A glutamine partway along a helix of the toluene tolerance protein from Desulfobacterales lies at the center of this binding site, where parts of a 92-residue minibinder converge. All structures and binding effects here are computed, not measured, and may be mistaken.

Target: MLLGFSAVLAETRPPMQTVKERIDQIITVLNDPQYHAPAKKEAQRDKIWEIASPMFDFMEISRRTVGSNWEKFTEEEKERFTAIFTRFLGNSYIDKMQGEYHNEQIVYVKELVREPQALVQTRLVREGAGMPIDYRMKLEDGEWKIYDILVENGVSIVQNYRVQFQSILQKEPPSHLIKRLEDKLKA

Starting binder: MSKKDAKDFIDYLIEKFDLDDDYKEFLKSLKENDEFFKEFDDPDMSEKKFKKFVKFLKFVAENPAINPDEKSAKKLIKELEKELKKLEKELQ

This is the structural model for those sequences.
Amino acid sequence: MLLGFSAVLAETRPPMQTVKERIDQIITVLNDPQYHAPAKKEAQRDKIWEIASPMFDFMEISRRTVGSNWEKFTEEEKERFTAIFTRFLGNSYIDKMQGEYHNEQIVYVKELVREPQALVQTRLVREGAGMPIDYRMKLEDGEWKIYDILVENGVSIVQNYRVQFQSILQKEPPSHLIKRLEDKLKA
Amino acid sequence: MSKKDAKDFIDYLIEKFDLDDDYKEFLKSLKENDEFFKEFDDPDMSEKKFKKFVKFLKFVAENPAINPDEKSAKKLIKELEKELKKLEKELQ
């Protein structure tokens, strides 16, 4: 009955279910009193990262963010860029969550699926209409993974960094871009 | 609005504000970024294209990848908020 239906779909979870399960866990960690002391904020960040990172295809995010210049990266540079850009994104957005989360609710609005792509639409609601947060997802090897997030009524996070990196890569090789990101993370 | 209007707005920002060289280089690079402007014409976008362009520029100024000049970012964000307010009135 349910097991028979689940066996047909057992290895491919709907995109919204994947997002909801992980986001609800992140909210639980943000609300957990054990992390409220300043000395615990790094541990909270590590826990949030542990929950969040499996949702994302960071190599695909990196490829899309570099755009056509990706062909100029060696395989080593692709791995190094992905590692450093992933840490940059994690640091930037988990810090925002830690500083800005004030008991907002997440409304899971709908999913639009056209395999191998999907869009999961949510809203972050405190008081009033809320802020849309949409996830662009791709099915790969039986799993839905996020490759972009749209905020503020359709502003792509990937596109934001792509235009900035394209500006740099017009003048500088991939190794220099990687070095700039490494230096920013030390500051 | 056309991509000429967006490029004219970029020129206005460069001329009106004494931006640091990195911001000027970024804005000049964006003006010539054909890939970006093809996405700007995406038929799935339902909002006024120029408003979406201004929102994007504001987001960039708020979310820099590399060490931005804080004075330049602050000036741009303030001007872009003013422009968005004007555009909201025109659409309402």

Below, residues numbered 70 or lower belong to the binder and higher numbers to the target. Each variant is compared with the parent sequence, the best design so far.

## Positions 30, 33 and 39

What follows from changing leucine 30 to methionine, asparagine 33 to serine and glutamate 39 to tyrosine? Leu30 packs against target Val163, Asn33 hydrogen-bonds to Gln166, and Glu39 has no steady partner.

The variant is computed to be strongly unfavorable, with no reliable placement on the target. Serine may be too short to reach Gln166, though any of the replacements could be responsible.

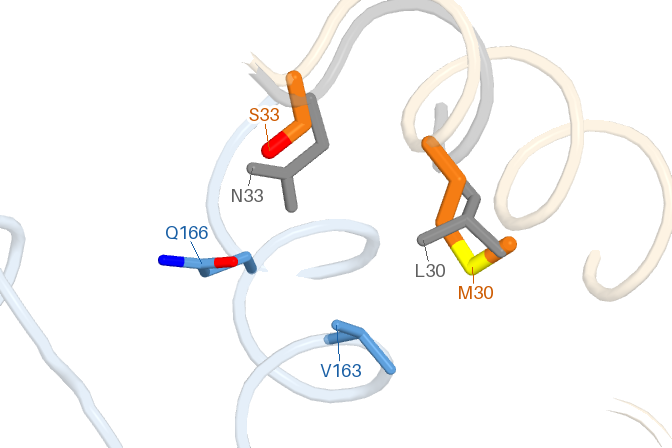
Asparagine 33 to serine and leucine 30 to methionine, overlaid on the parent's pose near Val163 and Gln166, with old side chains gray, new ones orange and target residues blue. In every panel, a dashed line is a polar contact in that particular model; the text goes by what most predictions agree on, which may be fewer bonds.

## Positions 22, 44 and 60

How does the binder take aspartate 22 to glutamate, aspartate 44 to serine and valine 60 to threonine? Only Val60 has a steady contact, against Gln164.

These modest replacements are computed to be very unfavorable. No dependable pose emerges, so contacts cannot explain why.

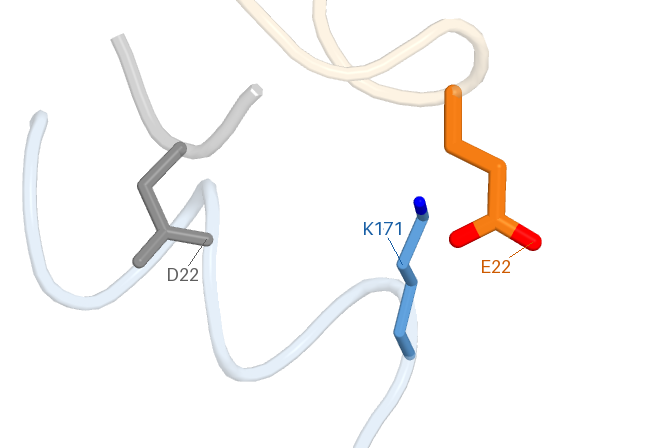
Aspartate 22 to glutamate, overlaid on the parent's pose near Lys171.

## Positions 26, 29, 35 and 59

What about phenylalanine 26 to tryptophan, serine 29 to alanine, glutamate 35 to glutamine and phenylalanine 59 to leucine? Phe26 rests on Val163 and Gln164, Ser29 touches Ser167 and hydrogen-bonds to Gln170, and Glu35 pairs with Arg162. Phe59 covers Val151, Val155, Ile157 and Asn160.

The set is computed to be highly unfavorable, leaving the pose uncertain. Removing a hydroxyl and a charge while resizing two hydrophobic side chains may disturb too much at once.

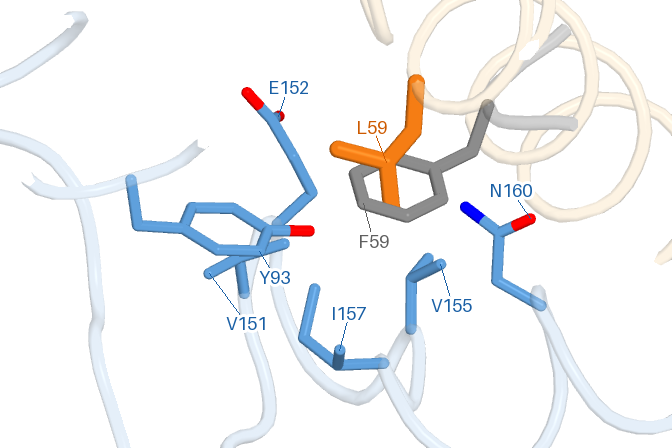
Phenylalanine 59 to leucine, with Tyr93, Val151, Glu152, Val155, Ile157 and Asn160.

## Positions 64 and 65

How does the loop after binder helix 4 respond to proline 64 to histidine and alanine 65 to glycine? Pro64 grazes the target, while Ala65 packs against Tyr161, Gln164 and Phe165 and makes a backbone hydrogen bond to Gln164.

The pair is computed to be strongly unfavorable. Both new residues only brush the surface, and the backbone bond disappears. Losing proline and gaining glycine probably loosens the loop.

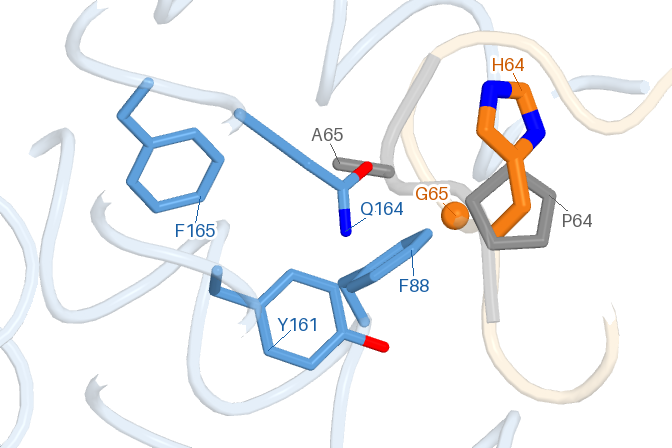
Alanine 65 to glycine and proline 64 to histidine, with Phe88, Tyr161, Gln164 and Phe165.

## Positions 60, 65, 66 and 69

What comes of valine 60 to asparagine, alanine 65 to isoleucine, isoleucine 66 to tyrosine and aspartate 69 to serine? Val60 and Ala65 meet Gln164, Ile66 lies against Ile168 and Arg180, and Asp69 has no lasting contact.

The change is computed to be neutral, so the parent sequence stays. Ile65 additionally reaches Phe88 and Ile168, Asn60 hydrogen-bonds to Asn160, and Tyr66 to Ser167. Lost packing on Arg180, and between Ser29 and Ser167, may offset these gains.

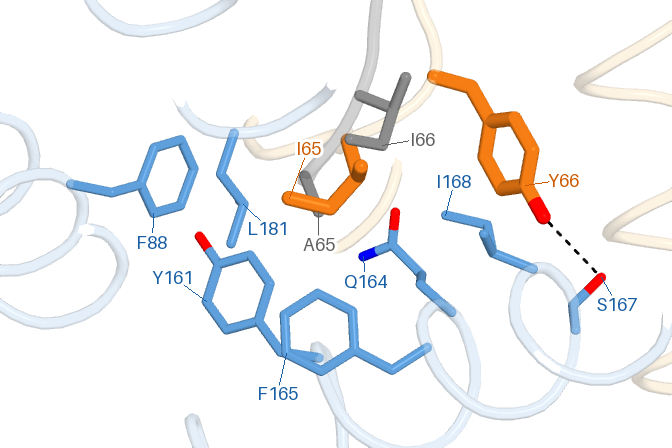
Alanine 65 to isoleucine and isoleucine 66 to tyrosine, with Phe88, Tyr161, Gln164, Phe165, Ser167, Ile168 and Leu181.

## Positions 55, 60 and 70

What is the effect of lysine 55 to histidine, valine 60 to serine and glutamate 70 to lysine? Lys55 skims Glu152, Asn153 and Val155, Val60 leans on Gln164, and Glu70 has no steady partner.

This variant is computed to be favorable and becomes the parent sequence. His55 packs against Glu152 and Asn153, and Ser60 hydrogen-bonds to Asn160. Binder Phe56 gains Val155, while Glu62 no longer sits near the like-charged Glu152. Closer packing and less repulsion plausibly share the credit.

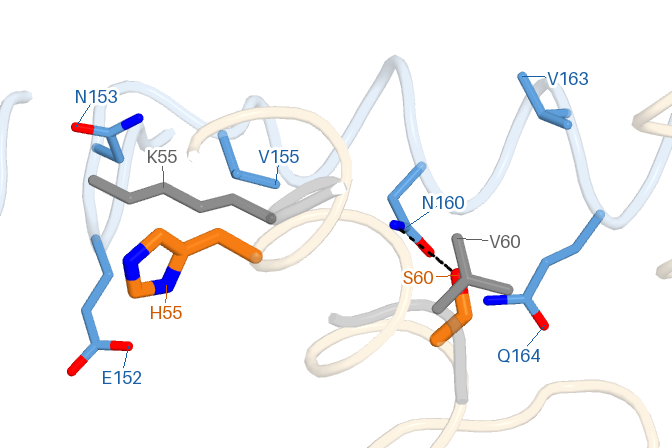
Lysine 55 to histidine and valine 60 to serine, with Glu152, Asn153, Val155, Asn160, Val163 and Gln164.

## Positions 22 and 36

How do aspartate 22 to glutamate and phenylalanine 36 to tyrosine fare? In the current parent, Asp22 forms a salt bridge with Arg180, and Phe36 only lightly touches Gln159 and Val163.

Together they are computed to be favorable, and both carry forward. Glu22 keeps the bridge and Tyr36 settles against Gln159, whose polar amide may suit the more polar ring. Glu22 also appeared in an unfavorable variant, so context matters.

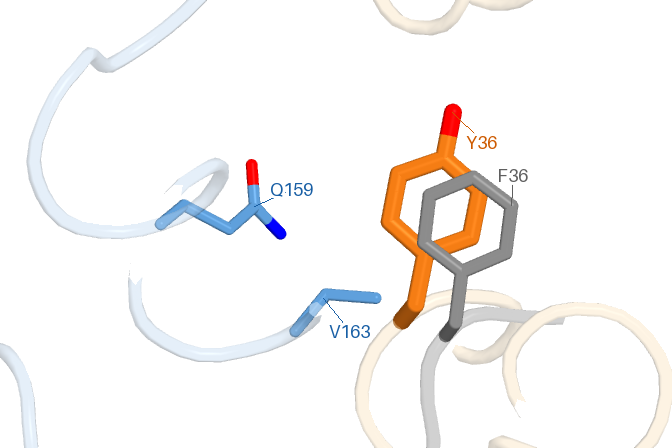
Phenylalanine 36 to tyrosine, with Gln159 and Val163.

## Positions 52 and 55

What happens with lysine 52 to arginine and histidine 55 to leucine? Lys52 grazes the target's turn from Asn153 to Val155, and His55 rests on Glu152 and Asn153.

The outcome is computed to be neutral, and neither replacement is kept. Arg52 packs against Gly154, and Leu55 retains histidine's partners, suggesting that shape matters more than polarity at 55.

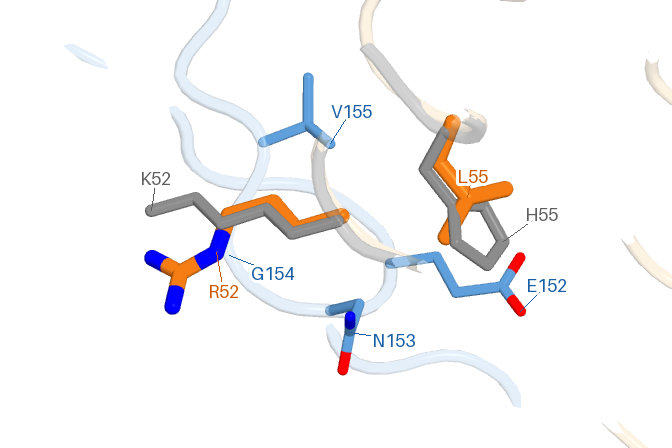
Histidine 55 to leucine and lysine 52 to arginine, with Glu152, Asn153, Gly154 and Val155.

## Positions 51 and 56

Where do lysine 51 to proline and phenylalanine 56 to tyrosine lead? Lys51 touches Asn153, while Phe56 sits among Val155, Gln159, Asn160 and Val163.

They are computed to be highly unfavorable. Pro51 nearly leaves Asn153, Tyr56 loses Gln159, and the Ser60 hydrogen bond breaks. Binder Ser29 and Leu30 lose packing, and Glu22 and Glu62 approach target glutamates. Proline may distort helix 4, or the added hydroxyl may crowd the interface.

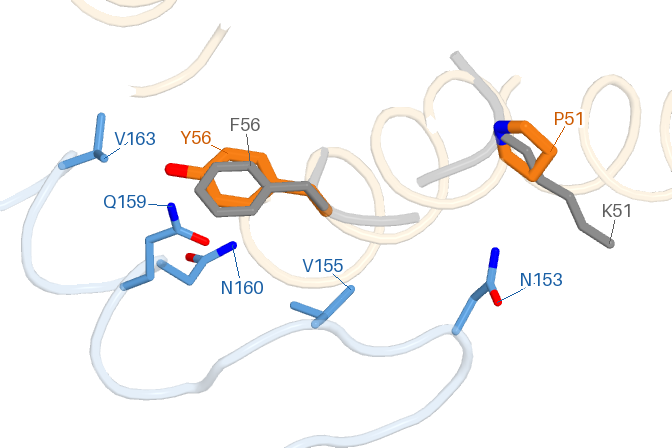
Phenylalanine 56 to tyrosine and lysine 51 to proline, with Asn153, Val155, Gln159, Asn160 and Val163.

## Positions 26, 30, 59 and 64

What results from phenylalanine 26 to tryptophan, leucine 30 to valine, phenylalanine 59 to glycine and proline 64 to lysine? Phe26 and Leu30 share Val163, Phe59 covers Val151, Ile157, Asn160 and Tyr161, and the Pro64 backbone bonds to Lys184.

This combination is computed to be strongly unfavorable and yields no trustworthy pose. Glycine probably leaves a hydrophobic patch uncovered, although it does not act alone.

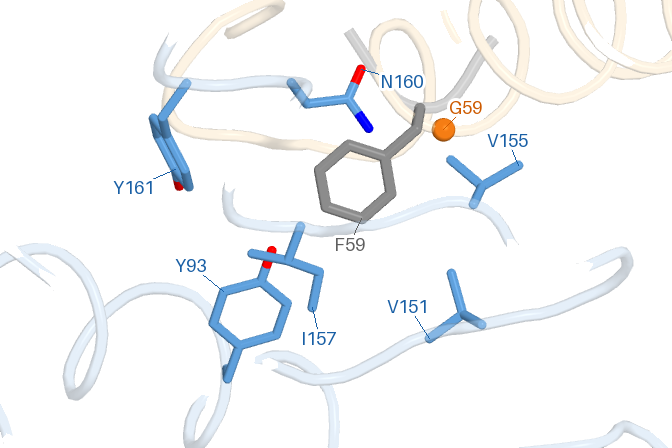
Phenylalanine 59 to glycine, with Tyr93, Val151, Val155, Ile157, Asn160 and Tyr161.

## Positions 39, 52, 65 and 66

How does the design respond to glutamate 39 to glutamine, lysine 52 to arginine, alanine 65 to isoleucine and isoleucine 66 to phenylalanine? Glu39 lacks a steady partner, and Lys52 skims the turn. Ala65 touches Phe88, Tyr161 and Phe165, and Ile66 meets Phe165, Ile168, Arg180 and Leu181.

The variant is computed to be favorable and is the new parent sequence. Ile65 extends to Ile168 and Leu181, Phe66 lies on Gln164 and Ile168, and both backbones bond to Arg180. Arg52 hydrogen-bonds to the Asn153 backbone, while Gln39 grazes Gln159. Filling the hydrophobic pocket likely helps, but Ile65 and Arg52 each appeared in neutral variants, so the credit belongs to the combination.

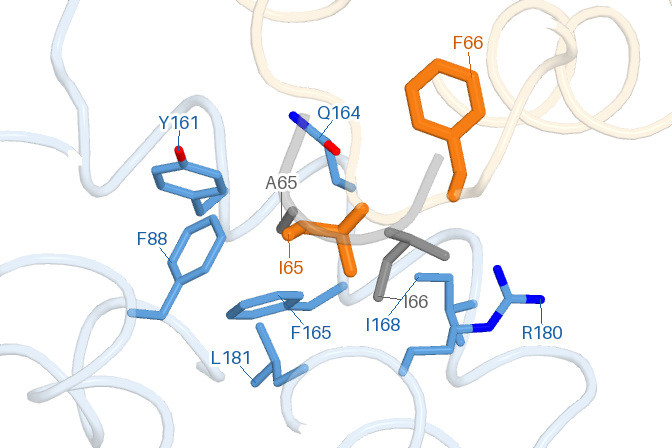
Alanine 65 to isoleucine and isoleucine 66 to phenylalanine, with Phe88, Tyr161, Gln164, Phe165, Ile168, Arg180 and Leu181.

## Positions 22, 25, 65 and 66

What about glutamate 22 to proline, glutamate 25 to threonine, isoleucine 65 to phenylalanine and phenylalanine 66 to leucine? The glutamates pair with Arg180 and Lys171 respectively, Ile65 occupies the pocket, and Phe66 lies beside it.

The set is computed to be unfavorable. Phe65 reaches Leu177 and Lys184, and Leu66 keeps its packing partners, but both salt bridges vanish, as does the backbone bond from Asn63 to Gln164. The extra bulk apparently cannot repay these losses.

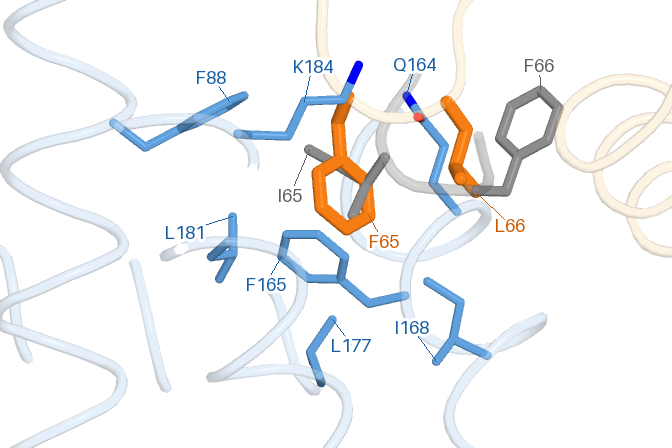
Isoleucine 65 to phenylalanine and phenylalanine 66 to leucine, with Phe88, Gln164, Phe165, Ile168, Leu177, Leu181 and Lys184.

## Positions 25, 26, 33 and 66

What follows from glutamate 25 to aspartate, phenylalanine 26 to glutamate, asparagine 33 to tryptophan and phenylalanine 66 to glutamate? Glu25 pairs with Lys171 and Asn33 bonds to Gln166, while Phe26 and Phe66 pack around Val163, Gln164 and Ile168.

The result is computed to be very unfavorable, without a settled pose. Carboxylates are probably costly to bury against valine and isoleucine.

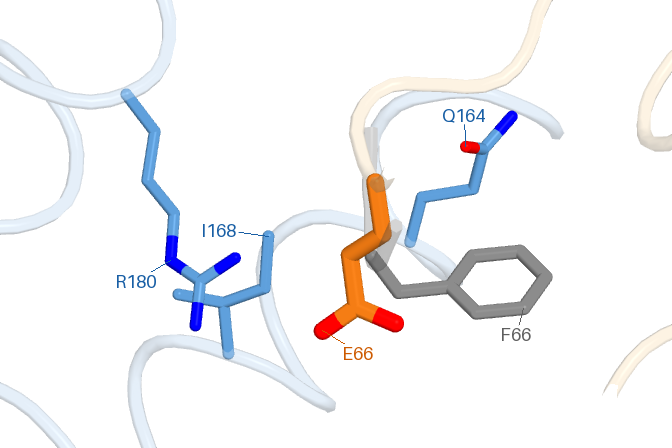
Phenylalanine 66 to glutamate, with Gln164, Ile168 and Arg180.

## Positions 22, 36, 66 and 67

How do glutamate 22 to arginine, tyrosine 36 to glutamine, phenylalanine 66 to leucine and asparagine 67 to aspartate fare? Glu22 pairs with Arg180, Tyr36 covers Gln159 and Val163, Phe66 rests on Gln164 and Ile168, and Asn67 brushes Arg180 and Lys184.

They are computed to be unfavorable. Asp67 gains a salt bridge to Lys184, but Arg22 faces the like-charged Arg180, Gln36 makes only faint contact, and Leu66 leaves Gln164. Repulsion and thinner packing seem to outweigh the new bridge.

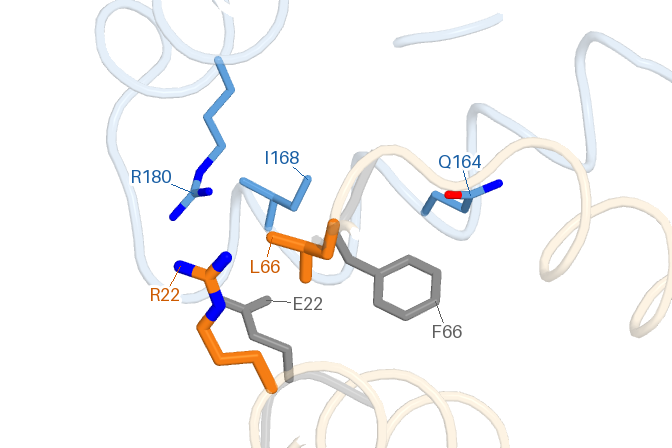
Phenylalanine 66 to leucine and glutamate 22 to arginine, with Gln164, Ile168 and Arg180.

## Positions 60 and 65

What comes of serine 60 to lysine and isoleucine 65 to aspartate? Ser60 bonds to Asn160, and Ile65 nestles among Phe88, Tyr161, Phe165, Ile168 and Leu181.

The pair is computed to be strongly unfavorable, with no reliable placement. Aspartate would put charge into a hydrophobic pocket, and lysine may be too long for serine's space.

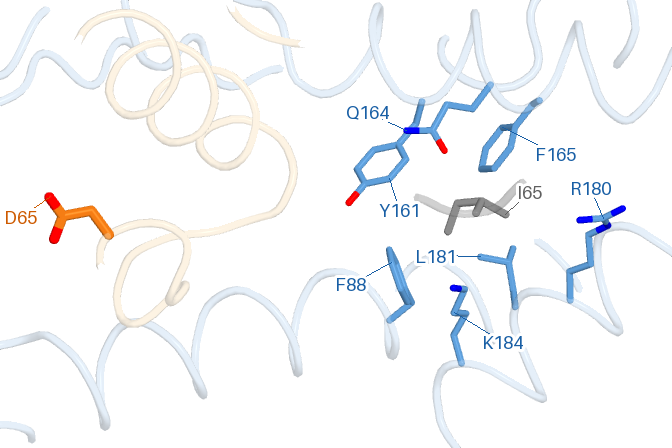
Isoleucine 65 to aspartate, overlaid on the parent's pose near Phe88, Tyr161, Gln164, Phe165, Arg180, Leu181 and Lys184.

## What the target wants

The best design carries Glu22, Tyr36, Gln39, Arg52, His55, Ser60, Ile65, Phe66 and Lys70. It is computed to be far more favorable than the start, with a confidently modelled interface.

Final binder: MSKKDAKDFIDYLIEKFDLDDEYKEFLKSLKENDEYFKQFDDPDMSEKKFKRFVHFLKFSAENPIFNPDKKSAKKLIKELEKELKKLEKELQ

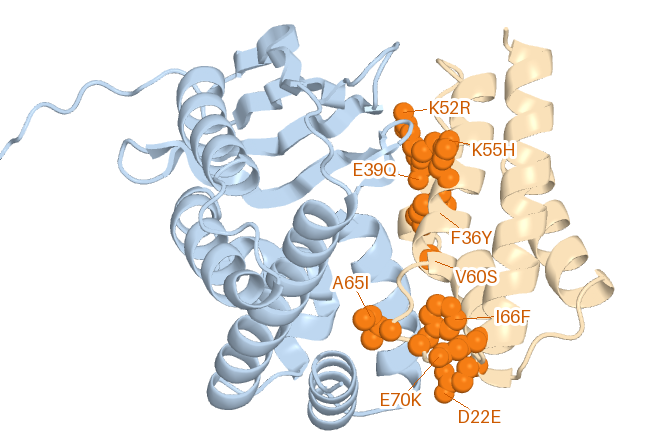
The final complex, with the target pale blue, the binder pale orange and side chains that differ from the start as orange spheres.

The predictions favor hydrophobic coverage along the target's Gln164 helix: Phe26, Leu30, Tyr36 and Phe56 around Val163, Phe59 over Val151 and Ile157, Ile65 in the pocket lined by Phe88, Tyr161 and Phe165, and Phe66 against Ile168. Around this core they favor acidic residues at 22, 25 and 35 facing Arg180, Lys171 and Arg162, small polar partners at 33 and 60 for Gln166 and Asn160, and Arg52 and His55 against the Asn153 turn.

They argue against charges in the hydrophobic patches, positive charge opposite Arg180, shrinking the aromatic side chains, proline within helix 4 and loosening the loop at 64 and 65. Because replacements always came in groups, each single-position preference remains an inference.